The target is a pentatricopeptide repeat-containing protein from Mesangiospermae.

Target sequence: MFYSSLIDGLGKAGRVDEAEKLFDEMVDKGCTRDSYCYNALIDTFAKCGKMDEALMLFKRMEEEGCDQTVYTYTILISGLFKEHRNEEALKFWEMMIDKGITPTPASFRALSTGLCLSGKVARACNSGGGI

Starting minibinder sequence: SPAAFIASLFAGGYNPRLVRQLAVLVRHHARTLRQLDRALQRYLRAQRQGNPRRARRLQRRVTRLARRALRWLQAANRKLDEIKRDANQ

A model of the two together, with the target as the first chain:
Amino acid sequence: MFYSSLIDGLGKAGRVDEAEKLFDEMVDKGCTRDSYCYNALIDTFAKCGKMDEALMLFKRMEEEGCDQTVYTYTILISGLFKEHRNEEALKFWEMMIDKGITPTPASFRALSTGLCLSGKVARACNSGGGI
Amino acid sequence: SPAAFIASLFAGGYNPRLVRQLAVLVRHHARTLRQLDRALQRYLRAQRQGNPRRARRLQRRVTRLARRALRWLQAANRKLDEIKRDANQ
Repeated sequence: MFYSSLIDGLGKAGRVDEAEKLFDEMVDKGCTRDSYCYNALIDTFAKCGKMDEALMLFKRMEEEGCDQTVYTYTILISGLFKEHRNEEALKFWEMMIDKGITPTPASFRALSTGLCLSGKVARACNSGGGI
Repeated sequence: SPAAFIASLFAGGYNPRLVRQLAVLVRHHARTLRQLDRALQRYLRAQRQGNPRRARRLQRRVTRLARRALRWLQAANRKLDEIKRDANQ
């Protein structure tokens, strides 16, 4: 189905509402959602800071029988770290490992970048002003 | 860089005892990230060599090191909050 490619393209162009609308409309047009369309919208939400929406779609993937892949985990881990939800990011890493999903170099970069001190220290300085 | 950030706090007149405590936490965090990087490189080698038992062991080590790095980061964040509170007195 070409819906996944359209959703991905809209997401990459920053057209989040249009990507979401197309994702919602797929079923009305007789198309079933697959892992690729879920991943495209999850990636879109994660990159624009809508992590709760991305996590909701992750749960829906499982409920609809769509495979949650190493790519799915990697975009969520990266997004959670970017929003300083560090404990949640590590829980998703551990879940990926426990399910036997093999990390990729991208997975490891998400982990190491997410734990990088320089970005995290800058965020901490902003939380109380001044420093 | 973390070292430059620590130096800026000393230059900024923040409580030097607290800044020194932060520097210790930052050094522990940096050491843990280097260990994580080395474990990652060894994991990737074990995968290329088709050694799944070693790869699983290194996978678990990466996970433990990631948890340790987060603990150091959280401690550093708490110390930064203390430094800011002290500066507001």

All structures and binding changes described here are computational predictions, not experimental observations.

Q: What does Ala66Gly, in the binder's third helix, do?

A: It is predicted to weaken binding. Ala66 rests against target Leu111, whereas glycine only grazes Leu90 and Leu115. Removing the methyl group probably leaves a hydrophobic gap and may also loosen the helix. The starting design remains the incumbent, the best so far.

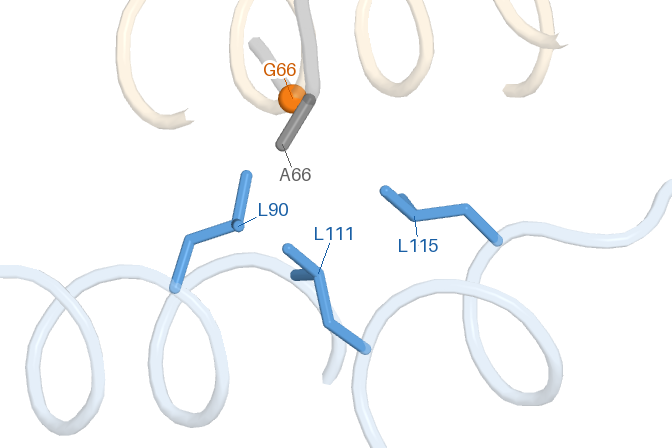
Ala66Gly, with the old side chain in gray, the new residue in orange, and target Leu90, Leu111 and Leu115 in blue. Each close-up shows one of several predicted models, with close polar atoms joined by dashes; the text follows the consensus of the predictions, so the two can differ.

Q: How does Thr63Phe, one turn earlier, fare?

A: The modelled interaction gets weaker, so threonine stays. Thr63 hydrogen-bonds to target Trp93 and touches Glu94; phenylalanine keeps only the Glu94 contact. Binder Gln59 and Val62 also lose contacts, and Arg67 loses its salt bridge to target Glu87, suggesting that the ring disturbs the surrounding fit.

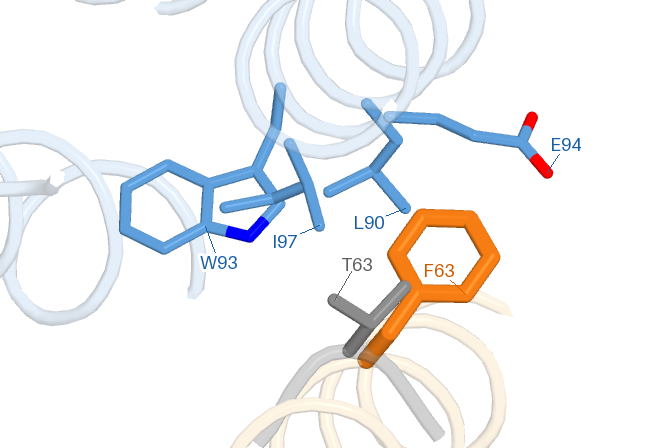
Thr63Phe beside target Leu90, Trp93, Glu94 and Ile97.

Q: What about Tyr43Asn, in the second helix?

A: Predicted binding is improved, and this design becomes the incumbent. Both side chains touch target Phe108, but binder Leu44 now reaches target Pro105 and Phe108. The smaller residue may let this hydrophobic patch close up. Farther away, binder Phe5 gains target Ala124, while binder Leu73 loses target Lys120.

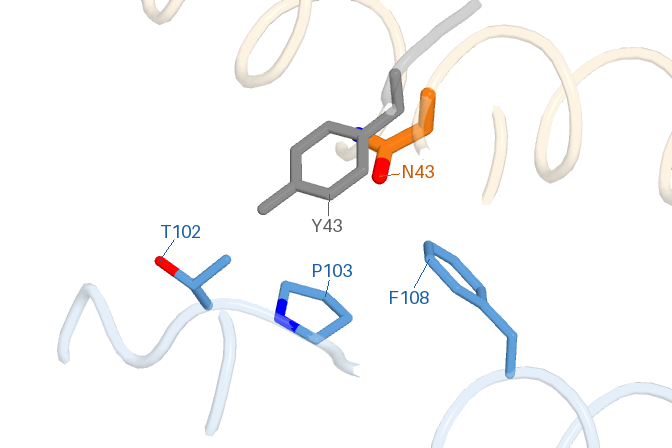
Tyr43Asn with target Thr102, Pro103 and Phe108.

Q: What happens when Gln47Arg in the second helix joins Gln59Ser and Thr63Tyr in the third?

A: Predicted binding is greatly reduced, and none is kept. Arg47 preserves a hydrogen bond to the backbone of target Pro103, but the short Ser59 no longer reaches that proline. Tyr63 hydrogen-bonds to target Glu94 instead of Trp93, and binder Arg67 loses its salt bridge to Glu94. An aromatic at 63 is again suspect, though the mutations cannot be separated here.

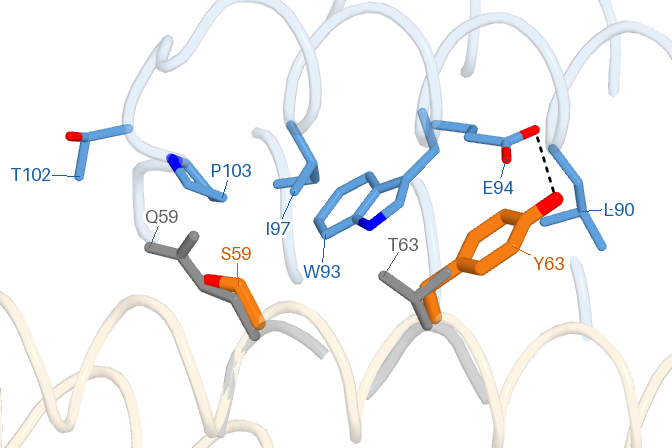
Thr63Tyr and Gln59Ser among target Leu90, Trp93, Glu94, Ile97 and Pro103.

Q: What does Gln59Leu do on its own?

A: It is predicted to strengthen binding and is carried forward. Leucine keeps glutamine's contacts with target Ile97 and Pro103 and adds Phe108. These partners are all nonpolar, so a hydrocarbon side chain plausibly suits them better than an amide.

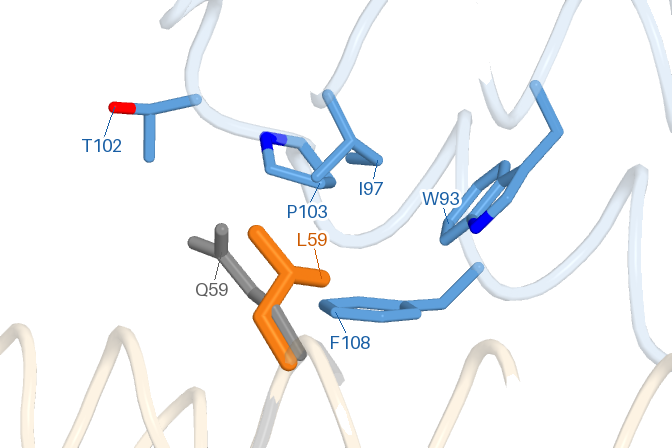
Gln59Leu near target Trp93, Ile97, Pro103 and Phe108.

Q: How does Gln47Glu compare with the incumbent?

A: Predicted binding is essentially unchanged, so glutamine stays. Gln47 touches target Thr102 and hydrogen-bonds to the Pro103 backbone. Glutamate, which lacks the amide's donor group, merely brushes Thr102. That hydrogen bond appears dispensable.

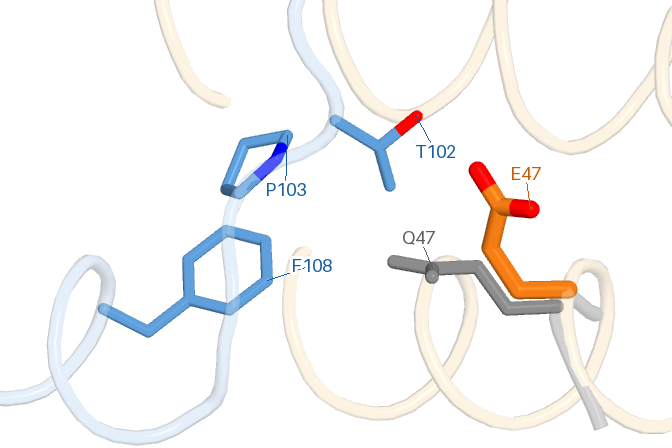
Gln47Glu beside target Thr102, Pro103 and Phe108.

Q: What is the effect of Phe5Met, in the first helix?

A: It is predicted to be neutral and is not adopted. Methionine retains target Val121 and Cys125 and trades Ala124 for Ser118 and Ala122, while binder Leu9 gains target Cys125. A flexible hydrophobic chain seems to serve about as well as the ring.

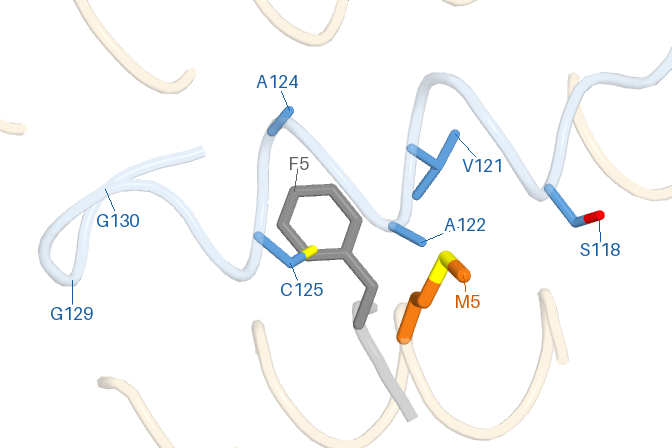
Phe5Met with target Ser118, Val121, Ala122, Ala124 and Cys125.

Q: And Phe5Tyr?

A: The modelled interaction stays about as strong, leaving Phe5 in place. Tyrosine keeps target Ala124 and Cys125 but loses Val121, while binder Pro2 picks up target Cys125. These shifts may offset each other.

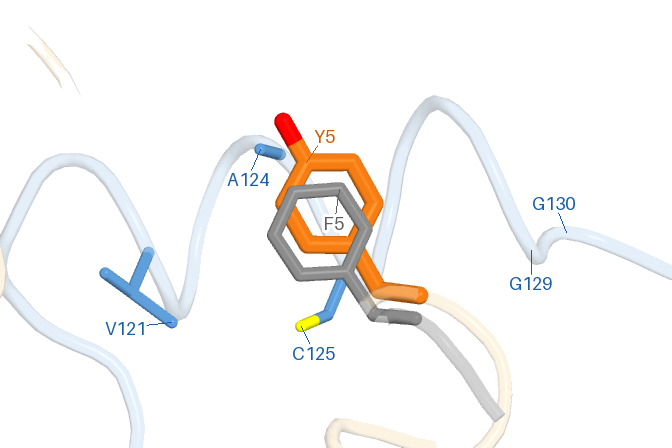
Phe5Tyr near target Val121, Ala124 and Cys125.

Q: What does Tyr14Val do in the loop after the first helix?

A: It is expected neither to help nor to hurt, and the incumbent stands. Tyr14 lies against target Ile131, which valine scarcely reaches. Binder Phe5 gains target Gly129 and binder Asp81 gains target Lys120, so the loss is probably minor or compensated.

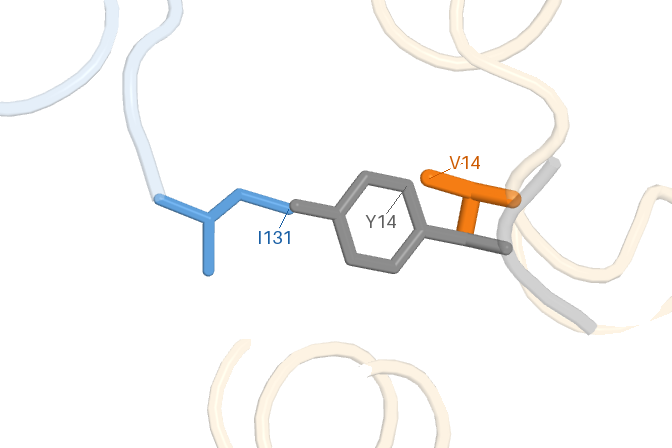
Tyr14Val beside target Ile131.

Q: How do Leu40Gly and Gln47Arg in the second helix fare with Asn77Asp in the third?

A: The modelled interaction gets stronger, and all three enter the incumbent. Gly40 largely gives up leucine's contact with target Phe108, while binder Leu36 gains target Leu111. Arg47 loses target Thr102 but keeps the Pro103 backbone hydrogen bond. Where Asn77 simply touches target Lys120, Asp77 also hydrogen-bonds to its backbone and meets Gly119. Binder Pro2 and Phe5 gain contacts too. An acid may suit the nearby lysine, but no single mutation can take the credit.

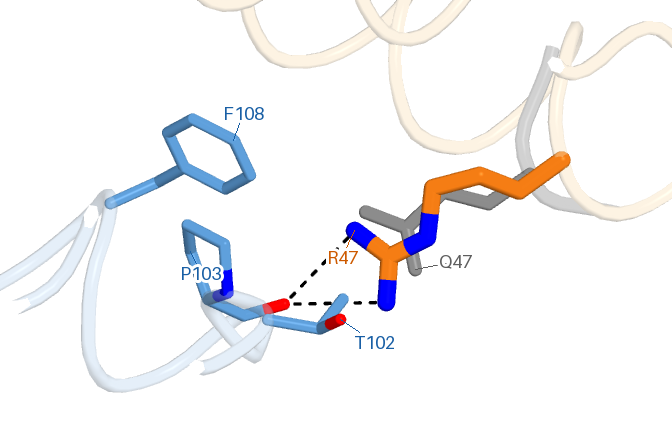
Gln47Arg with target Thr102, Pro103 and Phe108.

Q: What follows from Arg67Ala, Leu80Val and Lys84Gln, all in the third helix?

A: Together they are predicted to be neutral, and none is kept. Ala67 forfeits the salt bridges to target Glu87 and Glu94, Val80 loses target Val121, and Gln84 still touches target Ile131. New contacts from binder Phe5, Leu73 and Ile83 may compensate, or the salt bridges may contribute little.

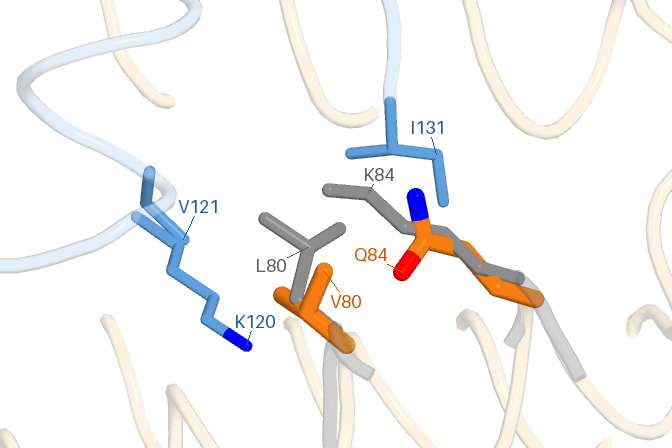
Leu80Val and Lys84Gln near target Lys120, Val121 and Ile131.

Q: What about Lys84Ile alone?

A: Predicted binding is about the same, so lysine stays. Both residues contact target Ile131, and lysine's aliphatic stem may already supply whatever isoleucine offers.

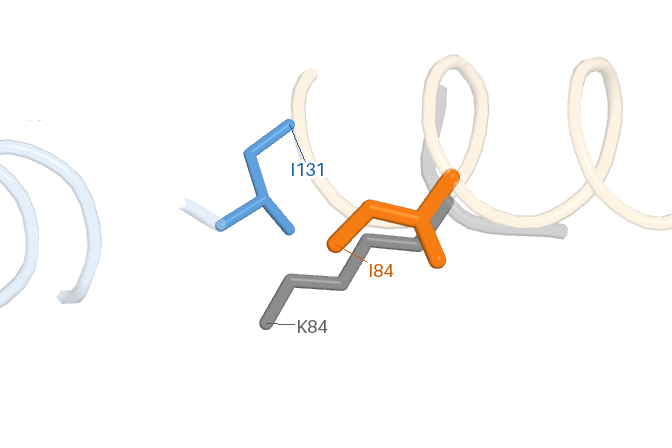
Lys84Ile beside target Ile131.

Q: How does Lys84Arg, which keeps the positive charge, fare?

A: The modelled interaction holds steady, as does the incumbent. Arginine keeps the contact with target Ile131 and adds a hydrogen bond to its backbone, while binder Ile83 gains that residue and Phe5 loses it. A bond to the target's last residue, which may be mobile, could be worth little.

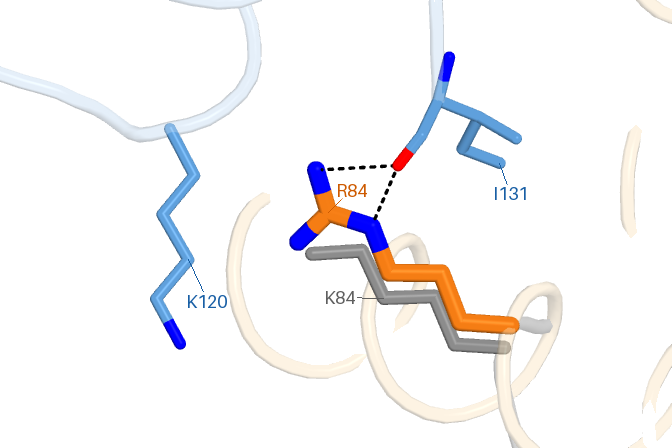
Lys84Arg with target Lys120 and Ile131.

Q: And Lys84Glu, which reverses the charge?

A: This too is predicted to be neutral and is set aside. Glutamate still touches target Ile131, and binder Leu73 gains target Ser118. Charge seems unimportant at position 84.

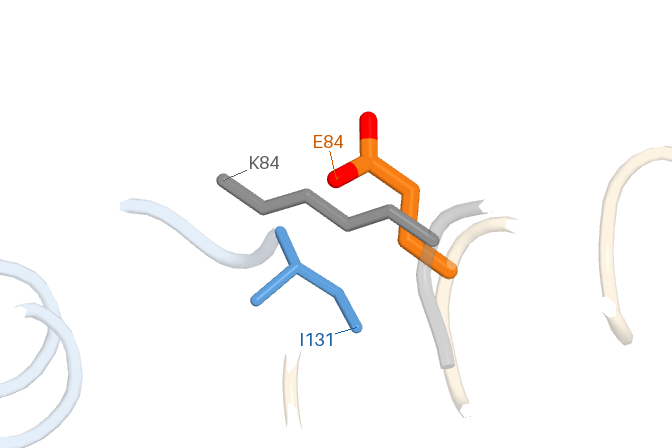
Lys84Glu next to target Ile131.

Q: What does Phe5Tyr do in the current incumbent?

A: Again predicted binding hardly moves, and Phe5 remains. Tyrosine keeps target Val121, Ala124, Cys125 and Gly129 but loses Ile131. Its hydroxyl makes no hydrogen bond to the target, consistent with the lack of benefit.

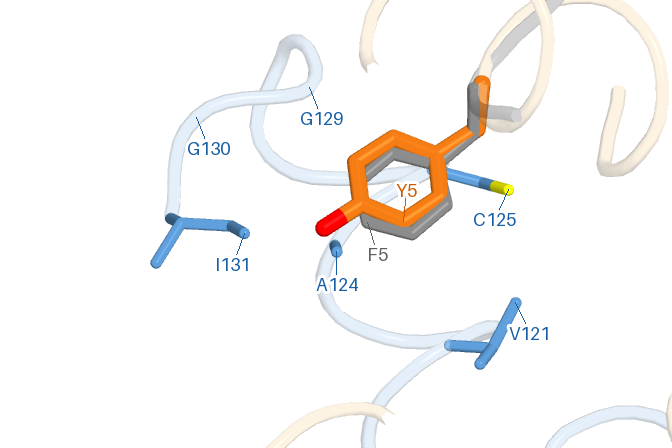
Phe5Tyr among target Val121, Ala124, Cys125, Gly129 and Ile131.

Q: What happens with Leu9Phe, one turn along the first helix?

A: It is expected to make little difference, so leucine stays. Either side chain touches target Ile131, but with the ring present binder Phe5 loses that contact. The extra bulk seems only to redistribute packing.

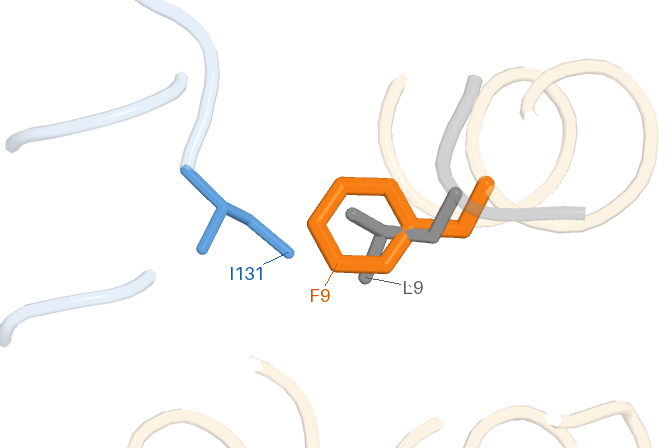
Leu9Phe beside target Ile131.

Q: How does Leu22Phe in the second helix combine with Ala66Met and Lys84Leu in the third?

A: The combination is predicted to be deleterious and is dropped. Phe22 meets target Val121 more fully than leucine does, and Leu84 keeps target Ile131. Met66 extends beyond target Leu111 to Phe81, Leu90, Trp93 and Leu115. Yet binder Val26, Leu73 and Leu80 lose target Val121, Gly119 and Lys120, respectively. Since position 84 is otherwise tolerant, Met66 or Phe22 may be wedging the surfaces apart.

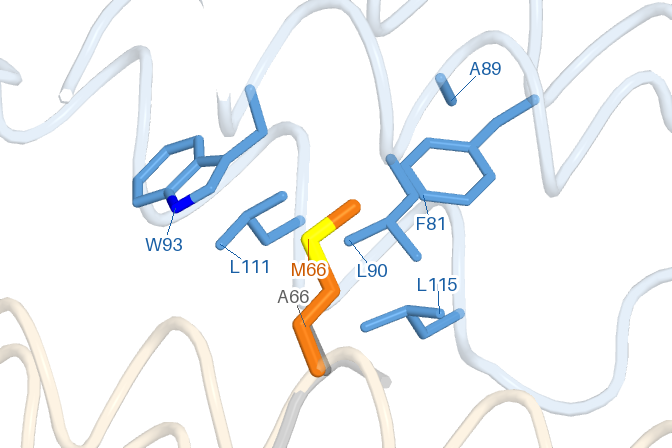
Ala66Met among target Phe81, Leu90, Trp93, Leu111 and Leu115.

Q: What does Asp37Thr, in the second helix, do?

A: It leaves predicted binding roughly unchanged, and aspartate stays. Asp37 hydrogen-bonds to target Ser112, which threonine only skims, and binder Pro2 loses target Cys125. The hydrogen bond may offer little over bonding to water.

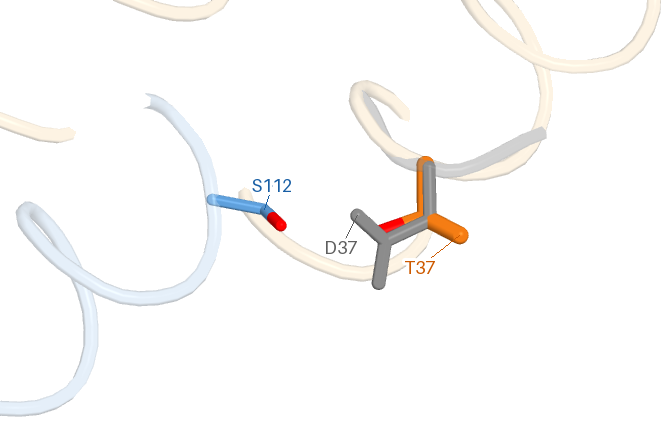
Asp37Thr beside target Ser112.

The best design carries Leu40Gly, Tyr43Asn, Gln47Arg, Gln59Leu and Asn77Asp. It has a confidently modelled interface and is predicted to bind far more strongly than the start.

Its sequence: SPAAFIASLFAGGYNPRLVRQLAVLVRHHARTLRQLDRAGQRNLRARRQGNPRRARRLLRRVTRLARRALRWLQAADRKLDEIKRDANQ

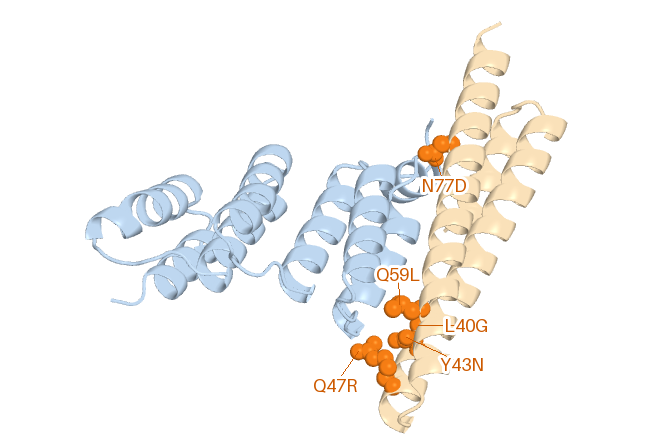
The final complex, with the target in pale blue, the binder in pale orange and side chains that differ from the start as orange spheres.

The predictions favor a binder that covers the target's hydrophobic helical surface with closely fitting side chains. Around target Ile97, Pro103, Pro105 and Phe108, that means leucine at binder position 59, supported by Leu44 and Val62, and asparagine rather than tyrosine at 43. Binder Thr63 supplies a compact hydrogen-bonding partner for target Trp93, and Ala66 a methyl group for target Leu111. Binder Leu33 and Leu70, never varied, cover target Leu115. Binder Asp77 and Asp81 face target Lys120, although Asp77 is supported only in combination with Gly40 and Arg47.

The predictions disfavor an aromatic at 63 and glycine at 66, and less certainly added bulk at 22 or 66. Binder positions 5, 9 and 14 accept the hydrophobic or aromatic alternatives tried, and 84 accepts either charge or none. Individual polar contacts from 37, 47 and 84 appear to matter less than the fit around target Trp93, Phe108 and Leu111.